Interviewer: A lone phenylalanine sits in a loop of the site on our target, the sulfur carrier protein ThiS from Pseudomonadota. The binder is an antibody Fv.

The target reads: MHISVNGQLTELNGSAKKTPRLDRVLVDLGYRDRKVAVAVNETFVPRAAWADRLIESGDRLDVVAPIQGG

The starting design reads: VH: QITLKESGPTLVKPTQTLTLTCTFSGFSFSDVFIQISWIRQPPGKALEWLASIGDYLGKENNPSLKSRLTVTKDTSKNQVVLTMTNMDPVDTATYYCARIDFDLEYLGAIDIWGQGTLVTVSS VL: DIQMTQSPSSLSTSVGDRVTITCRASQDIRKALAWYQQKPGKAPKLLIYAASTLQSGVASRFSGSGSGTDFTFTISSLQPEDVATYFCQQNFSYPLTFGQGTKLEIK

How should we read the comparisons?

Designer: Every structure and binding change is a computational prediction rather than an observation. Numbering runs sequentially along each chain; binder residues carry VH or VL, while unprefixed ones, like that phenylalanine, F44, belong to the target. Each candidate is compared with the parent sequence, the best design so far.

Interviewer: What happens with Y to G at position 106 of VH, where the tyrosine lies against K35 and R47?

Designer: The replacement is predicted to be advantageous and enters the parent sequence. Glycine only grazes P46, R47 and A48, while VL Y94 gains contact with T43. Removing the bulky ring may let neighbouring loops settle closer.

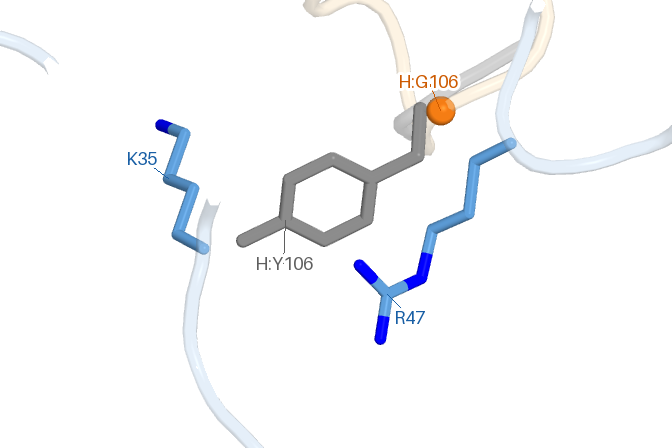
Y to G at VH position 106 near K35 and R47, with the old side chain gray, the new orange and target residues blue. Throughout, dashed lines are the polar contacts of just the one model drawn; only those that persist from model to model count as bonds in the text.

Interviewer: VH V32 touches A37, V64 and P66, and VH F33 touches K35, V36, A37 and P66. What about V to I at position 32 with F to M at position 33?

Designer: That candidate is predicted to bind much more weakly. No reliable pose emerges, so contacts cannot explain the loss or assign blame.

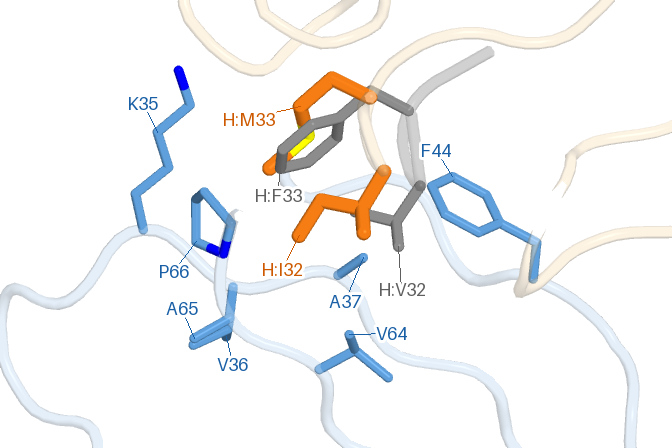
V to I at VH position 32 and F to M at VH position 33, near A37, V64 and P66.

Interviewer: Take F to V at VH position 33, R to I at VL position 30 and N to L at VL position 91. The phenylalanine covers that same patch, the arginine forms a salt bridge with D52, and the asparagine brushes P46.

Designer: Together they are predicted to be severely damaging. The binder's placement is uncertain, though losing both an aromatic ring and a charge pair is a plausible cost.

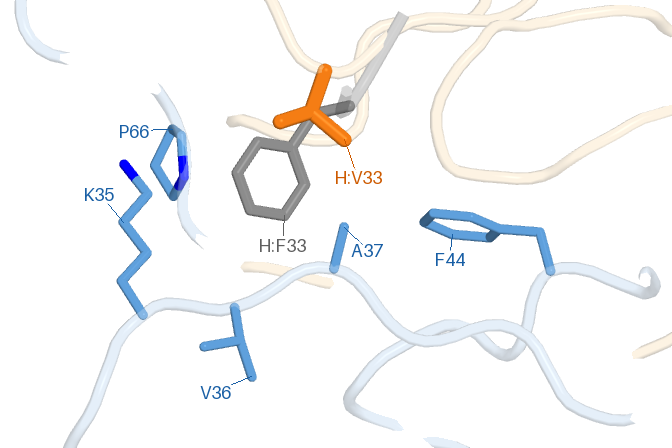
F to V at VH position 33, laid onto the earlier pose beside K35, A37 and P66.

Interviewer: And V to P at VH position 32, with R to K at VL position 30? The valine meets A37, V64 and P66; the arginine pairs with D52.

Designer: This candidate is predicted to bind far more tightly, and both replacements carry forward. The partners stay the same, so contacts alone don't explain it. Proline may stiffen CDR-H1 in a suitable shape, but its contribution cannot be separated from the lysine's.

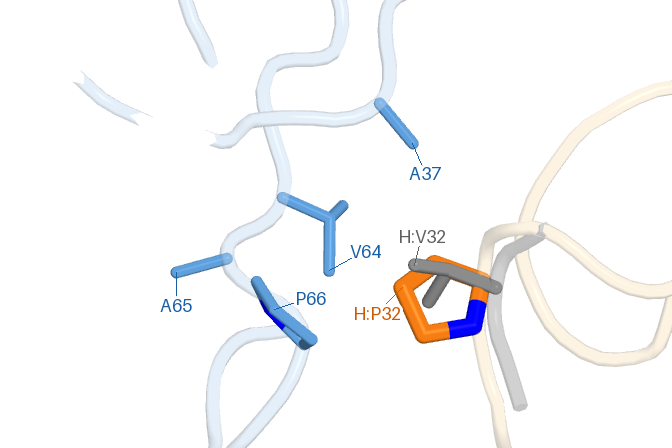
V to P at VH position 32, with A37, V64, A65 and P66.

Interviewer: VH L57 now rests on A37, V38, A39, F44, D62 and V64. What does L to M at position 57 do?

Designer: It is predicted to be tolerated, without a gain, so leucine stays. Methionine reaches the same residues, suggesting that either nonpolar chain suits this largely hydrophobic surface.

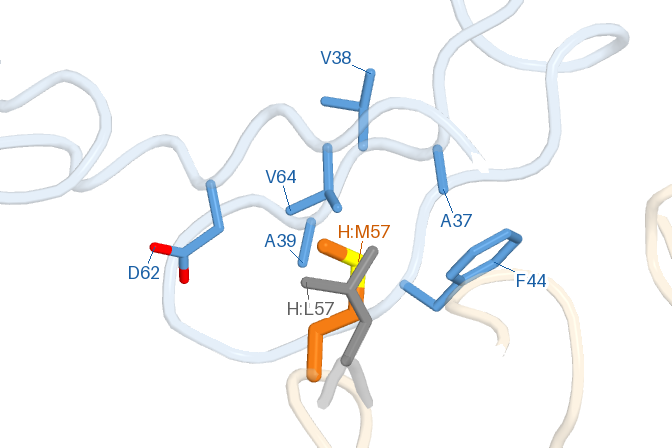
L to M at VH position 57, with A37, A39, F44 and V64.

Interviewer: And L to D at position 57 of VH, over that same surface?

Designer: Binding is predicted to be far weaker. Aspartate holds no stable contact. VH Y56 moves against A39 and F44, and VH E60 switches its hydrogen bond from T43 to the F44 backbone. A short, charged side chain probably cannot afford to shed its water here.

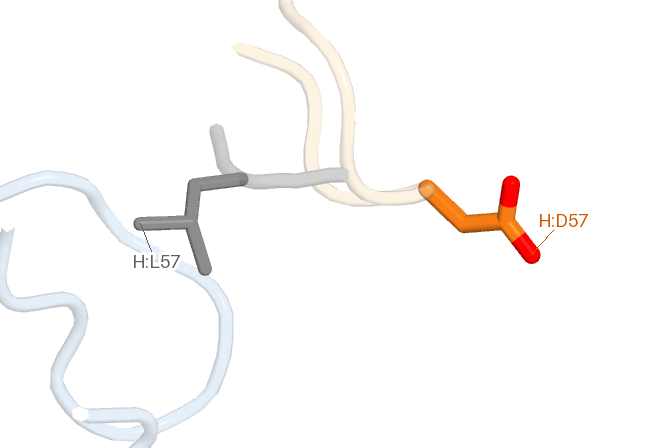
L to D at VH position 57, with the old binder laid onto the new pose.

Interviewer: In the parent sequence, VH Y56 has no lasting target contact. What about Y to K at position 56?

Designer: It is predicted to be advantageous, and is kept. Lysine only skims V64 and I67, too little to explain the improvement.

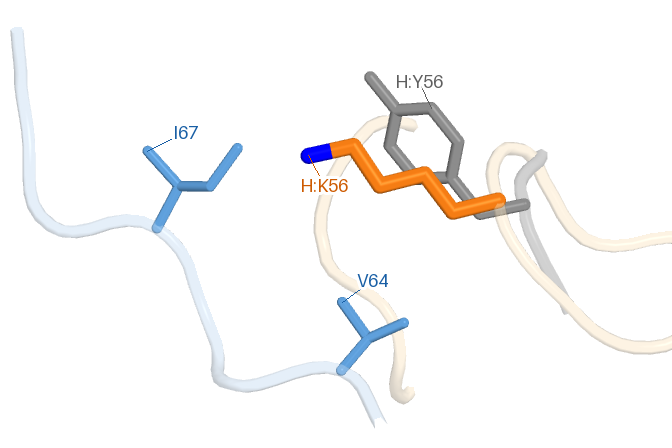
Y to K at VH position 56, with V64 and I67.

Interviewer: Consider E to L at VH position 60 and Y to F at VL position 94. The glutamate touches and hydrogen-bonds to T43; the tyrosine lies against T43 and F44.

Designer: The pair is predicted to be tolerated, leaving the parent sequence unchanged. Leucine loses the hydrogen bond and hardly reaches T43, while phenylalanine keeps both ring contacts. That bond seems dispensable, unless the two effects cancel.

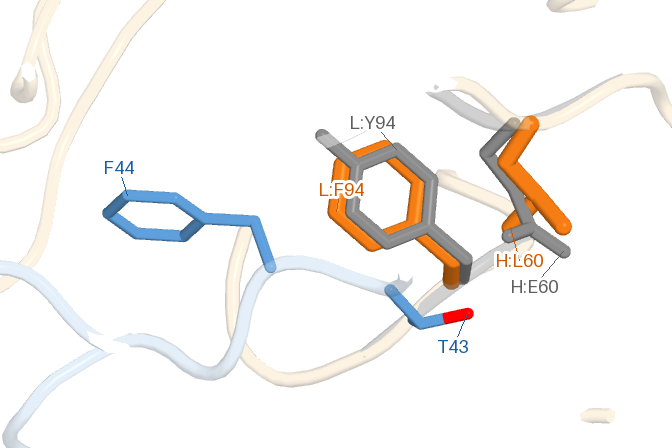
Y to F at VL position 94 and E to L at VH position 60, with T43 and F44.

Interviewer: What about L to M at position 57 with G to E at position 106, both in VH? The leucine covers its hydrophobic patch, and the glycine now shares a backbone hydrogen bond with A48.

Designer: The candidate is predicted to bind more weakly. Yet glutamate forms a salt bridge with R47, methionine keeps the patch and adds D62, VH G58 gains a backbone bond to E42, and VL K30 reaches A48. Since methionine alone appears neutral earlier, suspicion falls on losing glycine, whose small size or flexibility may matter more than added contacts.

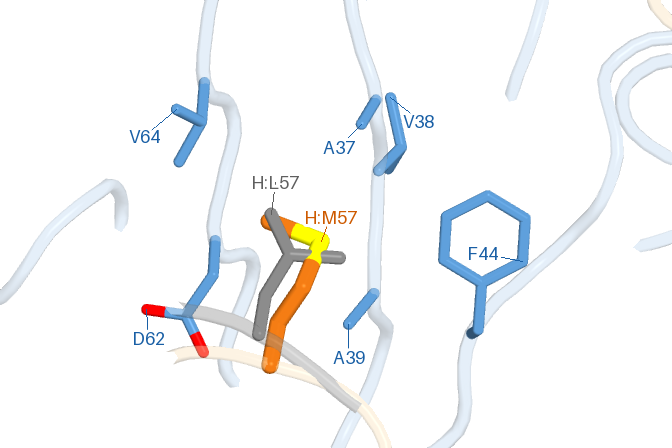
L to M at VH position 57, with A37, F44, D62 and V64.

Interviewer: VH P32 sits against A37, V64 and P66, and VL Y94 against T43 and F44. How do P to K at position 32 and Y to H at position 94 fare?

Designer: They are predicted to be very damaging. Without a dependable pose, I can only suspect that lysine's charge suits the nonpolar patch poorly.

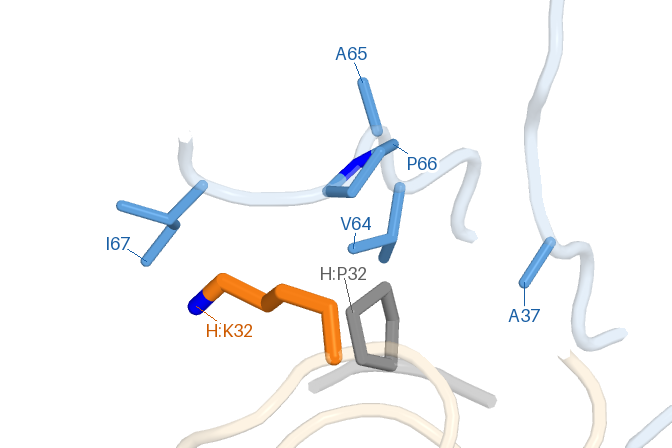
P to K at VH position 32, with A37, V64 and P66.

Interviewer: Suppose we pair F to I at VH position 33 with Y to W at VL position 94. The phenylalanine spans K35 through A37 plus P66; the tyrosine meets T43 and F44.

Designer: Much weaker binding is predicted. Isoleucine retains only a glancing contact with A37, while tryptophan leans on F44 and hydrogen-bonds to its backbone. The lost phenylalanine coverage is the likelier cause, though it isn't isolated.

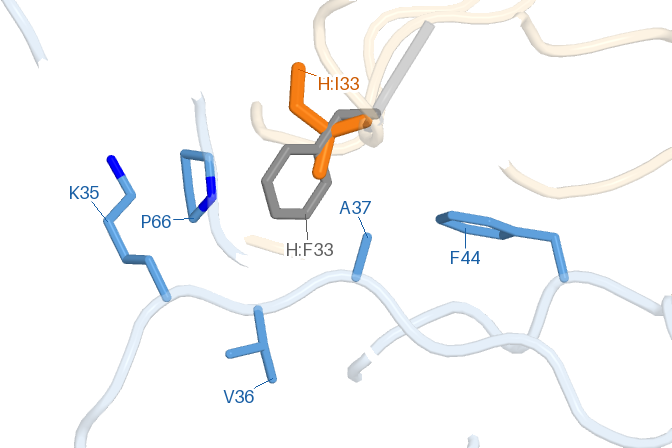
F to I at VH position 33, with K35, V36, A37 and P66.

Interviewer: What about P to M at position 32 of VH alone, facing A37, V64 and P66?

Designer: It is predicted to be strongly damaging. Methionine adds V36 and A65 to those partners, but VH F33 loses P66. The longer chain may disturb its neighbour while giving up proline's rigidity.

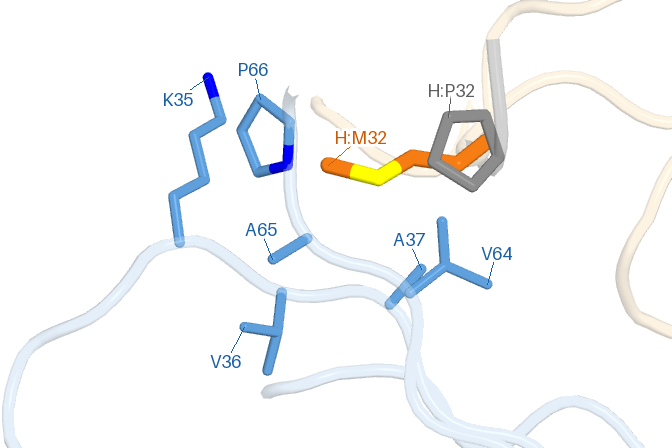
P to M at VH position 32, with V36, A37, V64, A65 and P66.

Interviewer: And P to L at position 32 of VH, from the same starting contacts?

Designer: This one is predicted to bind far more weakly. Leucine keeps proline's partners, but VH L57 loses F44. Hydrophobicity alone seems insufficient, and extra bulk may shift the nearby packing.

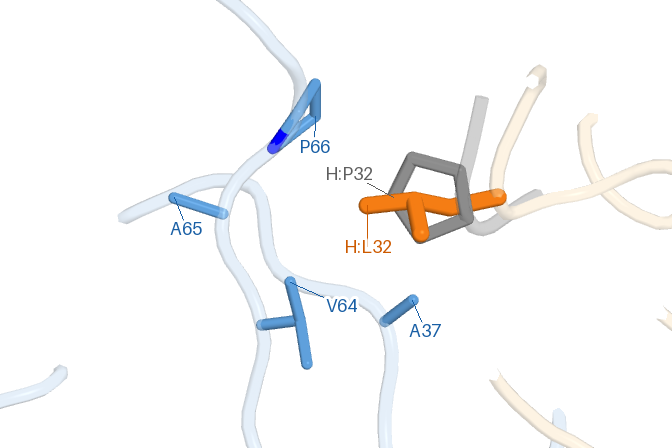
P to L at VH position 32, with A37, V64, A65 and P66.

Interviewer: Take L to M at VH position 57, F to L at VH position 102 and K to N at VL position 30. The old residues respectively cover the hydrophobic patch, touch F44 and P46, and pair with D52.

Designer: The combination is predicted to be highly damaging, and yields no trustworthy pose. Given methionine's earlier neutrality, the missing ring, the missing charge or both may be responsible.

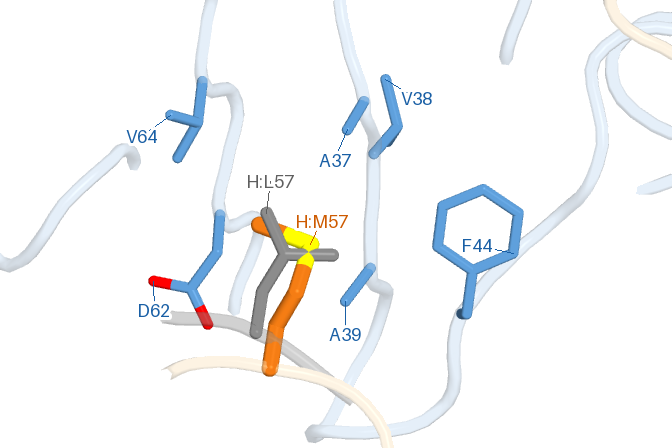
L to M at VH position 57, with A37, V38, F44 and V64.

Interviewer: What does P to K at position 32 of VH do by itself, where proline meets A37, V64 and P66?

Designer: Predicted binding falls sharply. Lysine keeps V64 and P66 but loses A37, consistent with a preference for something compact and nonpolar.

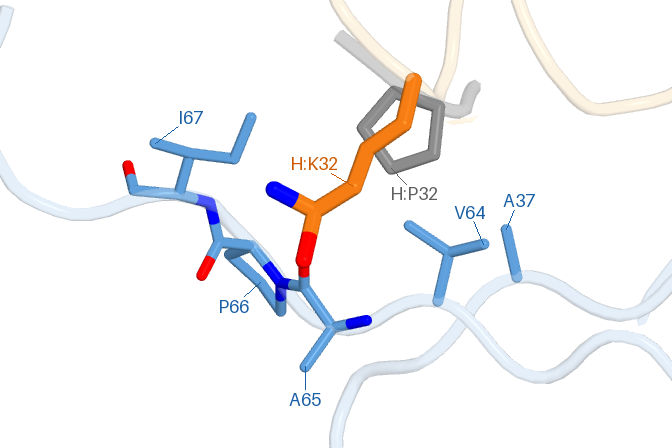
P to K at VH position 32, with A37, V64, P66 and I67.

Interviewer: Consider L to Y at VH position 107, N to A at VL position 91 and Y to W at VL position 94. The leucine touches A48, the asparagine grazes P46, and the tyrosine meets T43 and F44.

Designer: This candidate is predicted to bind more tightly and becomes the parent sequence. VH Y107 keeps A48, VL A91 still brushes P46, and VL W94 trades the ring contacts for a hydrogen bond to the F44 backbone. VH D103 also settles against K35. The new bond may help, but no single replacement can take the credit.

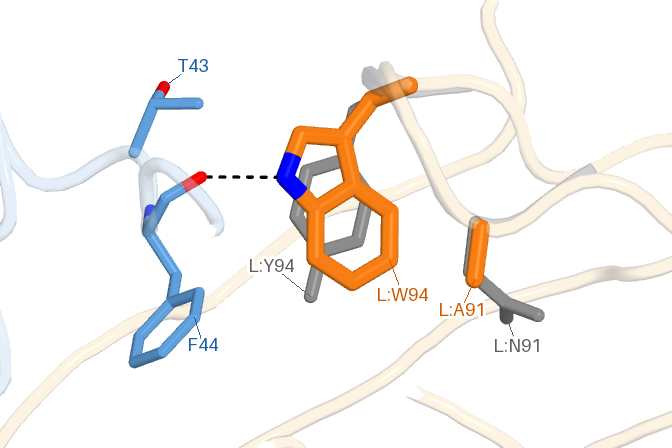
Y to W at VL position 94 and N to A at VL position 91, with T43 and F44.

Interviewer: In VH, what about P to L at position 32, F to L at position 33 and G to Q at position 106? The first two cover the surface around A37 and P66, and glycine lightly touches R47 and A48.

Designer: They are predicted to be severely damaging. VH L32 exchanges A37 for A65, and VH L33 loses V36 and P66 while gaining F44. Glutamine hydrogen-bonds to R47 and, through its backbone, A48. Elsewhere, VH E60 shifts its bond to the F44 backbone, VL W94 leans on F44, and VH D103 loosens against K35. The new bonds apparently cannot offset the altered CDR-H1.

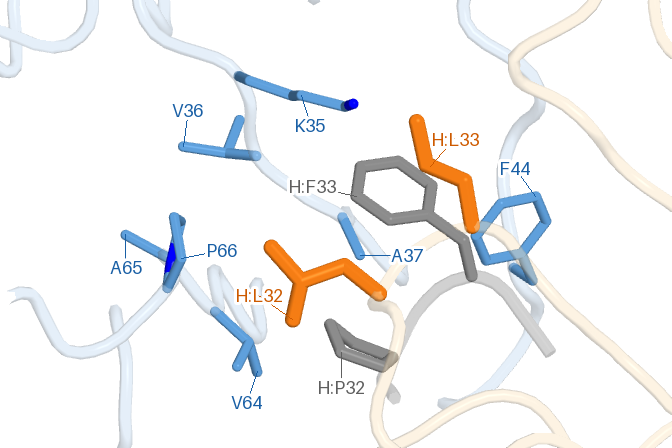
P to L at VH position 32 and F to L at VH position 33, with A37, F44, V64 and P66.

Interviewer: Which design comes out best overall?

Designer: The one carrying VH P32, K56, G106 and Y107 with VL K30, A91 and W94. It is predicted to bind far more tightly than the start, with a confidently modelled interface.

Its sequence is: VH: QITLKESGPTLVKPTQTLTLTCTFSGFSFSDPFIQISWIRQPPGKALEWLASIGDKLGKENNPSLKSRLTVTKDTSKNQVVLTMTNMDPVDTATYYCARIDFDLEGYGAIDIWGQGTLVTVSS VL: DIQMTQSPSSLSTSVGDRVTITCRASQDIKKALAWYQQKPGKAPKLLIYAASTLQSGVASRFSGSGSGTDFTFTISSLQPEDVATYFCQQAFSWPLTFGQGTKLEIK

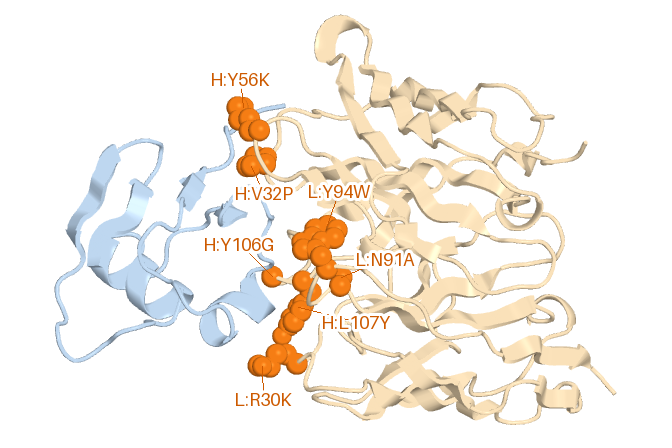
The final complex, with the target pale blue, the binder pale orange and side chains differing from the start as orange spheres.

Interviewer: So what does this target want from a binder?

Designer: The predictions favor close nonpolar coverage of A37, F44, V64 and P66: compact proline at VH 32, phenylalanine at VH 33, and leucine or methionine at VH 57. VH F102 covers F44 and P46, while VH Y107 and VL F92 meet the helix at A48. Salt bridges join VH D103 to K35 and VL K30 to D52, though none of these five binder positions is varied alone.

The predictions also favor glycine at VH 106, lysine at VH 56 and, in combination, a tryptophan at VL 94 that bonds to the F44 backbone. They disfavor long side chains at VH 32, aspartate at VH 57, and combinations that remove the VH 33 ring or the positive charge facing D52. Extra contacts appear to be worth little when they disturb that fit.